Target, a ketosteroid isomerase-related protein from Actinomycetes: MLDHVNARPGDIDGATTTDEVRSALERYHDAVNRHDLDAVVAAFTDDGLIDCTPPPDGERYEGAAGVRALFRQLFDSDERTFETEELIVAGDRAVVRWRHHWVDAAGRPGHVRGVDVLRVRHGRIAEKLSYVKG

Starting binder, a nanobody: QVQLVESGGGLVQPGGSLRLSCAASGSVFGINRMGWYRQAPGEQRESVASMTINGRAKYADSVKGRFTISRDNAKNTVALQMNSLKPEDTAVYYCHAVQIIGSHLNHYWGQGTQVTVSS

Predicted structure:
Amino acid sequence: MLDHVNARPGDIDGATTTDEVRSALERYHDAVNRHDLDAVVAAFTDDGLIDCTPPPDGERYEGAAGVRALFRQLFDSDERTFETEELIVAGDRAVVRWRHHWVDAAGRPGHVRGVDVLRVRHGRIAEKLSYVKG
Amino acid sequence: QVQLVESGGGLVQPGGSLRLSCAASGSVFGINRMGWYRQAPGEQRESVASMTINGRAKYADSVKGRFTISRDNAKNTVALQMNSLKPEDTAVYYCHAVQIIGSHLNHYWGQGTQVTVSS
Repeated sequence: MLDHVNARPGDIDGATTTDEVRSALERYHDAVNRHDLDAVVAAFTDDGLIDCTPPPDGERYEGAAGVRALFRQLFDSDERTFETEELIVAGDRAVVRWRHHWVDAAGRPGHVRGVDVLRVRHGRIAEKLSYVKG
Repeated sequence: QVQLVESGGGLVQPGGSLRLSCAASGSVFGINRMGWYRQAPGEQRESVASMTINGRAKYADSVKGRFTISRDNAKNTVALQMNSLKPEDTAVYYCHAVQIIGSHLNHYWGQGTQVTVSS
């Protein structure tokens, strides 16, 4: 209790807790696996940033329009399932080790693994920086 | 880094059939959706048929019941069986593939193969 009274207004978002971060990511990942485009867009802040994985420096998608444009294409083509391998939360930041896995029409399994570094504000994802294991 | 090579186009009479084939080569890991678009002179390129890696197919309304898409994931090939062809099907047909790596998409296109339906 007393450990929390030294924060100045604005220094730490007092509304951002570990449970808030975990819940925001769970909602987002569930929406991704349901292919729910509106829910995915709503999971990000209005100015949310996704920085995708193409080398060397990634590719950025910004704001609700950017998030929608990216996920519309992904959901049209993506038959993969997202799975969290590990979640680490520190304040308003999170690190997710993830796996995308699939089974093709011939029954052959496939997967790819990676890491997301995220920031959450007011229960919504403000930044999602993605890295694919090389 | 993915090359798409089409084959099977040509000239056919109305009511005839053609089979298009497309093979992907190069850095083919992560190719998910493969399919076909077409473009007639003076028109925009339009989706004809596509199939995901899991076998889920989509068709344009104008070709449903006449065209059948199939793919061989082990060979990274996609084919389009076109039956009951009409003059309106005349177009350049392009193979298309979507590669997904993490949350990033790459789109690849073949050079196109002409299909002409005329008496």

The site combined an acidic stretch of the target (Asp76, Asp78, Glu79), basic Arg80 and Lys128, and nonpolar residues including Pro54, Leu74, Trp102, Val112 and Val132. The nanobody met it with all three binding loops, CDR1 to CDR3. Numbering is sequential along each chain and follows no antibody scheme. All structures and binding effects were computed, not measured.

## Mutant 1

Gly102 to Arg and Leu105 to Arg were combined in CDR3. The glycine backbone had hydrogen-bonded to target Arg80, and the leucine had rested against target Gln73 and Leu74. The pair greatly decreased predicted affinity. No reliable binding pose emerged, so any crowding by the long, charged side chains remained conjecture.

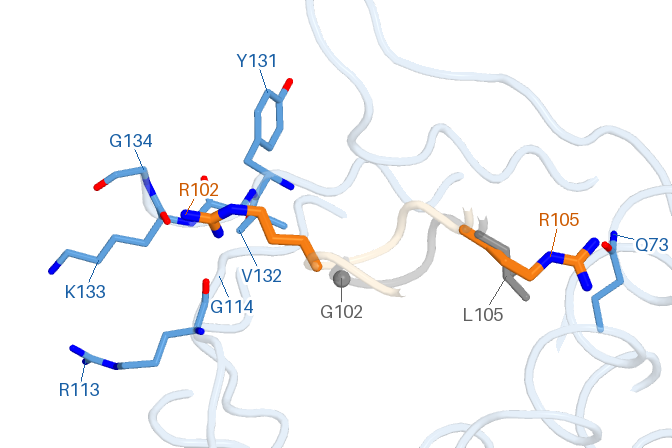
Gly102 to Arg and Leu105 to Arg, overlaid on the earlier pose, with old side chains gray, new ones orange and target residues, including Gln73 and Val132, blue. Dashes in these pictures mark polar contacts in a single prediction; the discussion ignores those that don't recur across predictions.

## Mutant 2

Thr52 to His replaced a CDR2 residue that lay against target Glu79 and hydrogen-bonded to it. Engagement was predicted to be impaired relative to the starting design. The pose was uncertain, but the larger ring may have been unable to reproduce threonine's hydrogen bond.

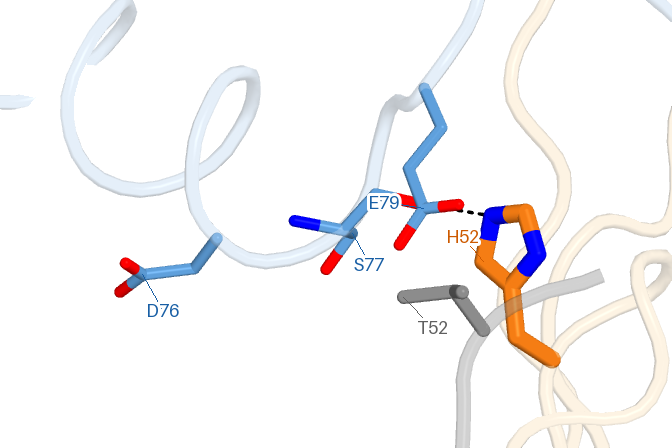
Thr52 to His, with target Asp76, Ser77 and Glu79.

## Mutant 3

Val98 to Asn altered a CDR3 residue that packed against target Ser77. It made modelled binding weaker. The binder could not be placed reliably; a polar amide perhaps suited this close contact less well than valine.

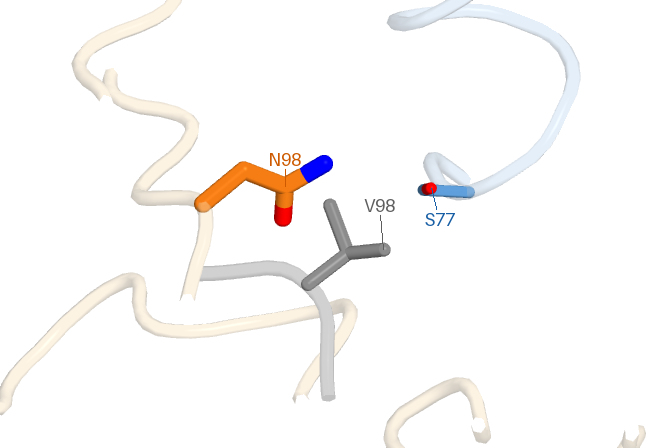
Val98 to Asn, with target Ser77.

## Mutant 4

Ser103 to Arg was paired with Leu105 to Ile in CDR3. The serine had only grazed the target, including Leu74 and Lys128, while the leucine contacted Gln73 and Leu74. Predicted association was strongly disfavored relative to the starting design. No dependable pose resulted. Repulsion between arginine and target Lys128 was plausible, but the two effects could not be separated.

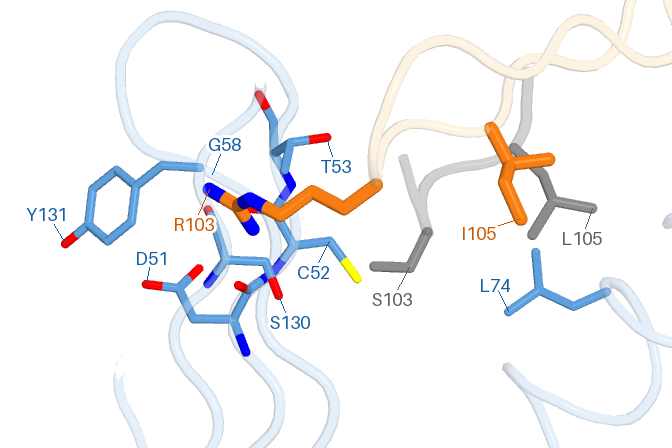
Ser103 to Arg and Leu105 to Ile, overlaid on the earlier pose near target Cys52, Leu74 and Ser130.

## Mutant 5

Asn32 to Tyr replaced a CDR1 residue that hydrogen-bonded to the backbone of target Ser77. Once it was introduced, the computed interaction weakened sharply. Loss of that bond may have contributed, although there was no trustworthy pose to show it.

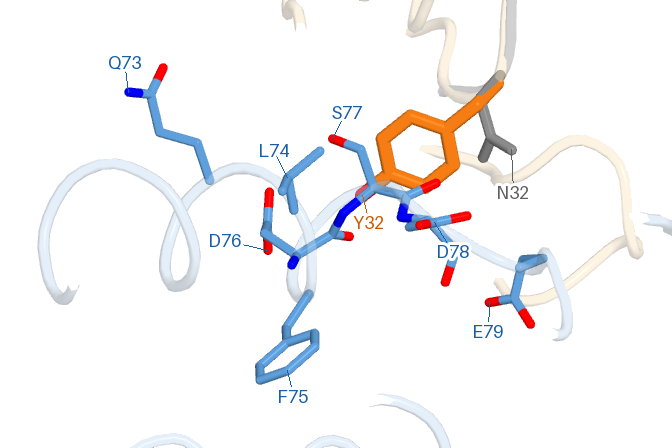
Asn32 to Tyr, overlaid on the earlier pose beside target Gln73 through Glu79.

## Mutant 6

Ser103 to Asp changed the serine that lightly brushed target Leu74 and Lys128. There was reason to expect stronger binding, and this became the best design so far. The aspartate packed against Leu74 and formed a salt bridge with Lys128, suggesting that a short, complementary charge made use of a previously loose contact.

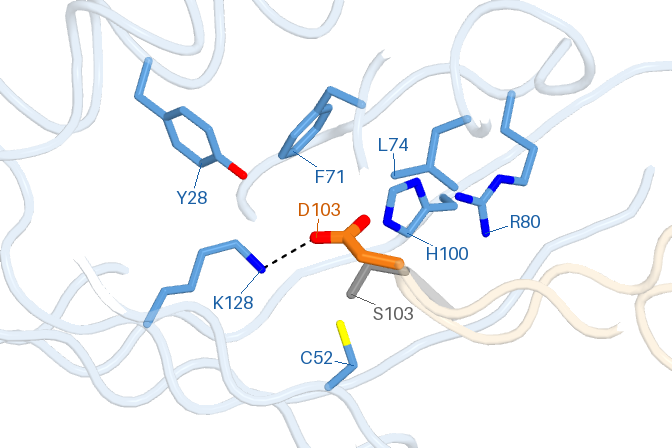
Ser103 to Asp, with target Leu74, Arg80 and Lys128.

## Mutant 7

Gly102 to Gln and Asp103 to Glu altered the residues that bonded to target Arg80 and Lys128, respectively. Together they greatly decreased predicted affinity relative to the Asp103 design. The pose was unresolved. Because the negative charge was retained, added bulk at either position was a likely cause.

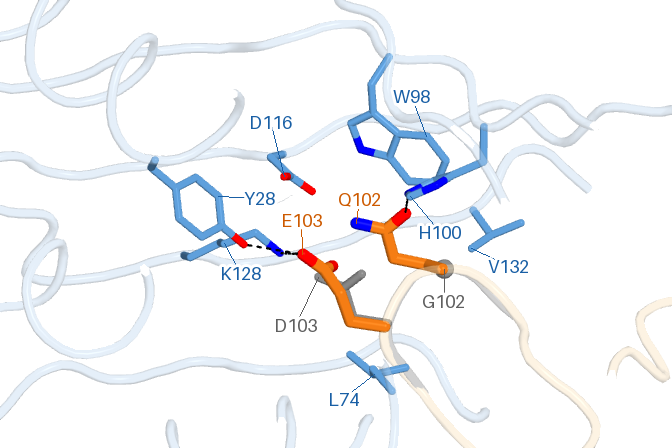
Gly102 to Gln and Asp103 to Glu, with target Trp98, Asp116 and Lys128.

## Mutant 8

Ile53 to Phe in CDR2 accompanied the reversion Asp103 to Ser. The isoleucine had touched target Trp102 and Asp104 and shared a backbone hydrogen bond with Ala105; the aspartate had paired with target Lys128. Engagement was predicted to be impaired. Phenylalanine kept the packing but lost the backbone bond, and serine gave up the salt bridge. Given mutant 6, the reversion probably explained at least part of the decline.

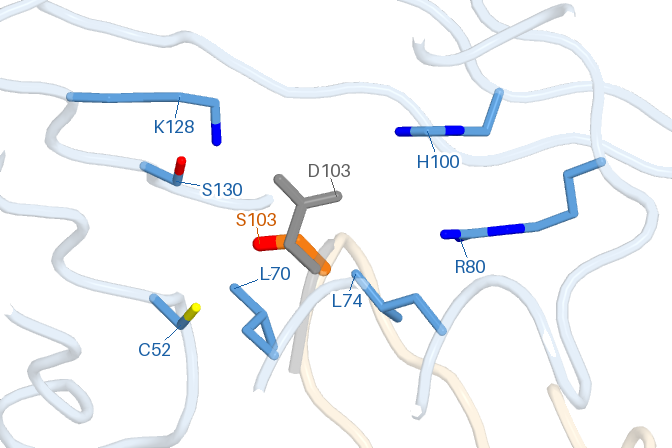
Asp103 to Ser, with target Leu74, Lys128 and Ser130.

## Mutant 9

Gly102 to Leu changed only the glycine whose backbone bonded to target Arg80. It made predicted binding much weaker, and no reliable pose was found. As in the arginine and glutamine mutants, a large side chain may have lacked room or disturbed a loop shape that depended on glycine.

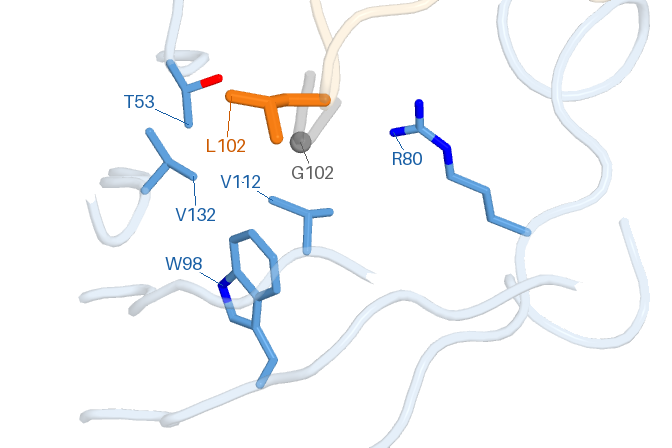
Gly102 to Leu, with target Arg80, Trp98 and Val132.

## Mutant 10

Ile100 to Arg and His104 to Pro were combined in CDR3. The isoleucine had lain across target Leu74, Ser77, Asp78 and Arg80; the histidine had touched target Pro54 and hydrogen-bonded to Glu59. Modelled association was strongly disfavored relative to the best design so far.

Arginine gained a salt bridge to Asp78 and a backbone bond to Arg80, but brought its charge close to that of Arg80. Proline touched target Pro54 and Tyr61 without bonding to Glu59, and binder Thr52 lost its hold on target Glu79. Repulsion and lost contacts probably outweighed the gains.

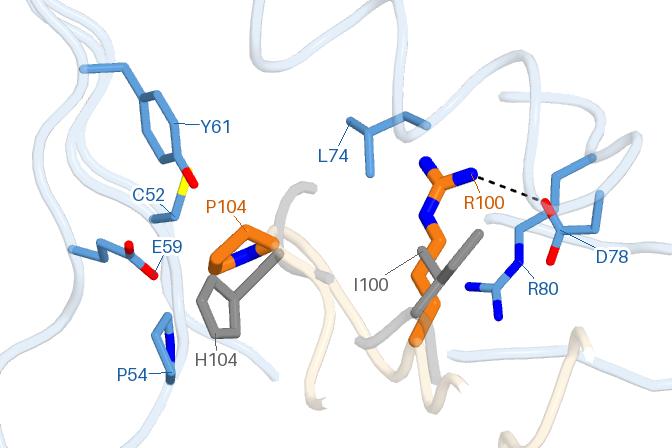
Ile100 to Arg and His104 to Pro, with target Pro54, Glu59, Asp78 and Arg80.

## Mutant 11

His104 to Leu changed only the histidine that contacted target Pro54 and Glu59. Once it was introduced, the predicted interaction weakened. Leucine kept the Pro54 contact but, like proline, lost the Glu59 hydrogen bond, suggesting that a polar group helped here. Binder Asp103 also lost its packing against target Leu74 and approached the like-charged target Asp116.

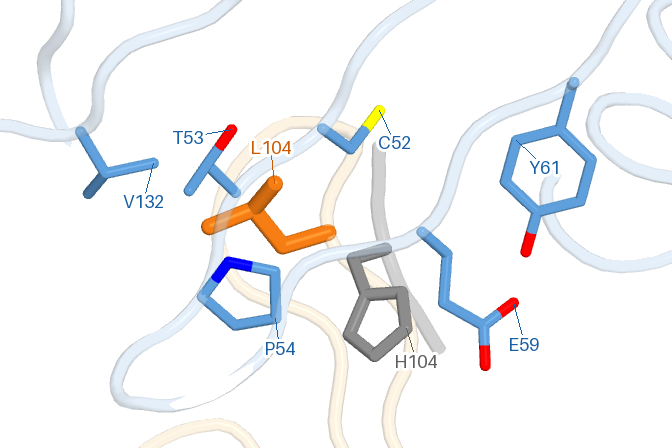
His104 to Leu, with target Pro54, Glu59 and Tyr61.

## Mutant 12

Lys58 to Tyr in CDR2 and Asp103 to Met replaced the salt-bridge partners of target Asp76 and Lys128, respectively. There was reason to expect much weaker binding. Tyrosine made no persistent contact, while methionine settled against target Phe71 and Leu74. This nonpolar packing apparently could not compensate for two lost charge pairs.

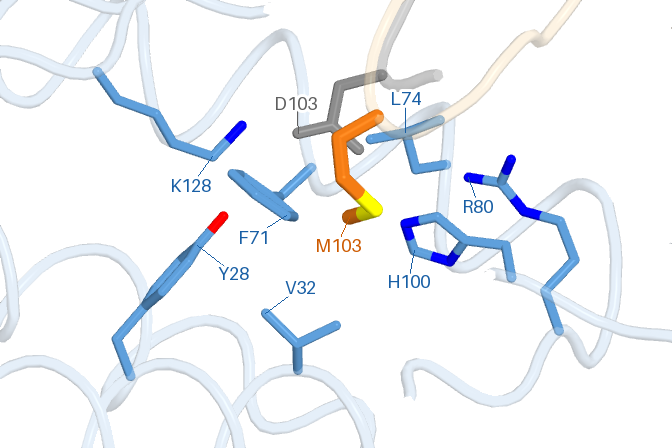
Asp103 to Met, with target Phe71, Leu74 and Lys128.

## Mutant 13

Phe29 to Ile altered a CDR1 residue that touched target Val112. The change increased predicted affinity and was carried forward with Asp103. Isoleucine packed against target Trp102. Binder Arg33 and framework Asn73 gained hydrogen bonds to target Ser77 and Asp104, respectively, and binder Ile101 reached Val112. The smaller side chain may have let the loops seat more closely.

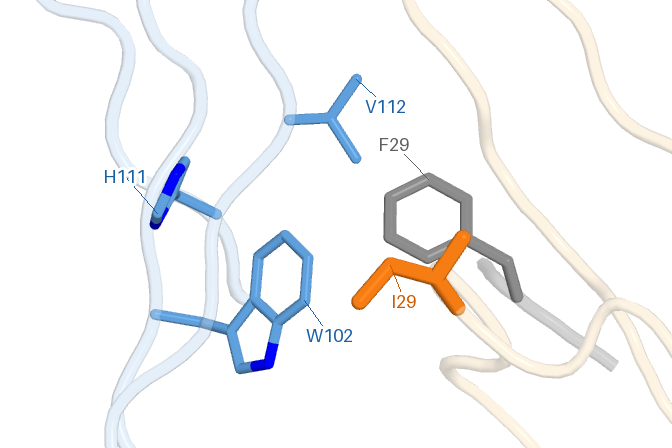
Phe29 to Ile, with target Trp102, His111 and Val112.

## Mutant 14

Asn32 to Phe was combined with Asn54 to Ser in CDR2. By this stage Asn32 only skimmed target Ser77 through Arg80, whereas Asn54 touched and hydrogen-bonded to target Glu79. Engagement was predicted to be enhanced, and both mutations were kept.

Phenylalanine lay against target Arg80 and Trp102, both good partners for an aromatic ring, and serine bonded to Glu79 through backbone and side chain. These gains apparently outweighed losses elsewhere, including the bond from binder Asn73, but neither mutation could be credited alone. The contrast with tyrosine in mutant 5 might have reflected its hydroxyl or the other sequence differences.

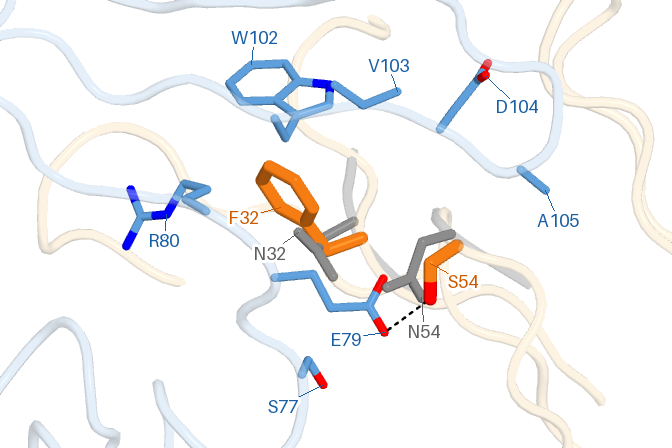
Asn32 to Phe and Asn54 to Ser, with target Glu79, Arg80 and Trp102.

## Mutant 15

Phe32 to Ile and Ser54 to Ile replaced the ring against target Arg80 and Trp102 and the serine bonded to target Glu79. They made computed binding much weaker. Ile32 touched Glu79 and Arg80 but not Trp102, and Ile54 met Glu79 without hydrogen bonds. Binder Ile29 also lost its packing and Thr52 its Glu79 bond. Surrounding a carboxylate with nonpolar groups while removing its bonding partners was probably costly.

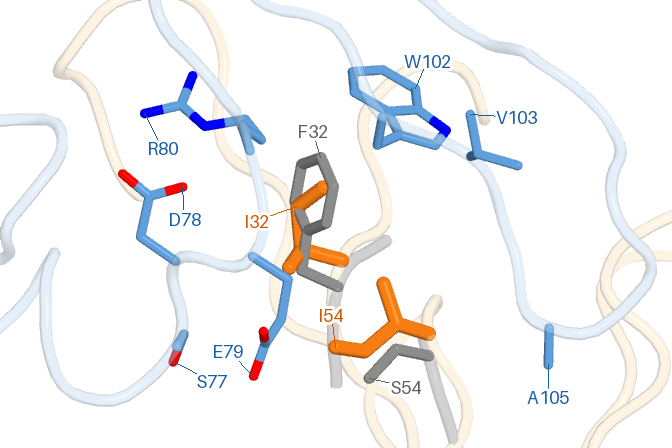
Phe32 to Ile and Ser54 to Ile, with target Glu79, Arg80 and Trp102.

## Final design and target preferences

Mutant 14 was the best overall, with predicted binding far better than at the start. It carried Phe29 to Ile, Asn32 to Phe, Asn54 to Ser and Ser103 to Asp.

Final sequence: QVQLVESGGGLVQPGGSLRLSCAASGSVIGIFRMGWYRQAPGEQRESVASMTISGRAKYADSVKGRFTISRDNAKNTVALQMNSLKPEDTAVYYCHAVQIIGDHLNHYWGQGTQVTVSS

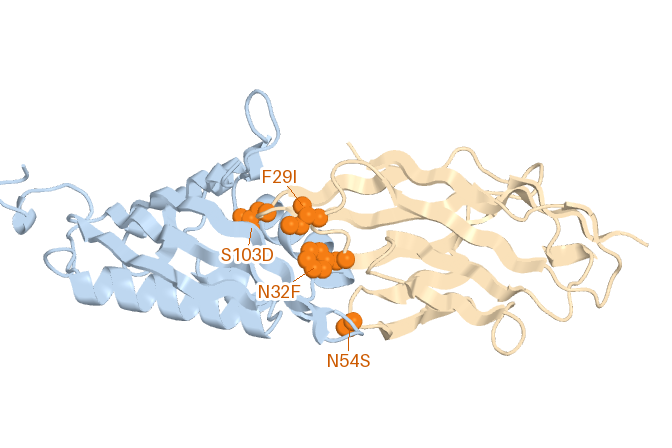
The final complex, with the target pale blue, the binder pale orange and side chains differing from the start as orange spheres.

In CDR3, the predictions favored glycine at 102, bonded through its backbone to target Arg80, followed by a short acid at 103 facing target Lys128. Nonpolar Val98, Ile100, Ile101 and Leu105 supplied the surrounding packing, and histidine was preferred to leucine at 104.

Along the target's acidic stretch, the favored design placed positive charges (Arg33, Lys58) against target Asp76 and small hydroxyl residues (Thr52, Ser54) against target Glu79. It covered target Trp102 with aliphatic Ile29 and aromatic Phe32.

The predictions disfavored bulk at binder position 102, tyrosine at 32, histidine at 52 and asparagine at 98. On the less direct evidence of paired mutations, they also argued against removing the salt bridges, placing arginine near target Arg80 or Lys128, and facing target Glu79 with nonpolar residues in place of hydrogen-bond donors.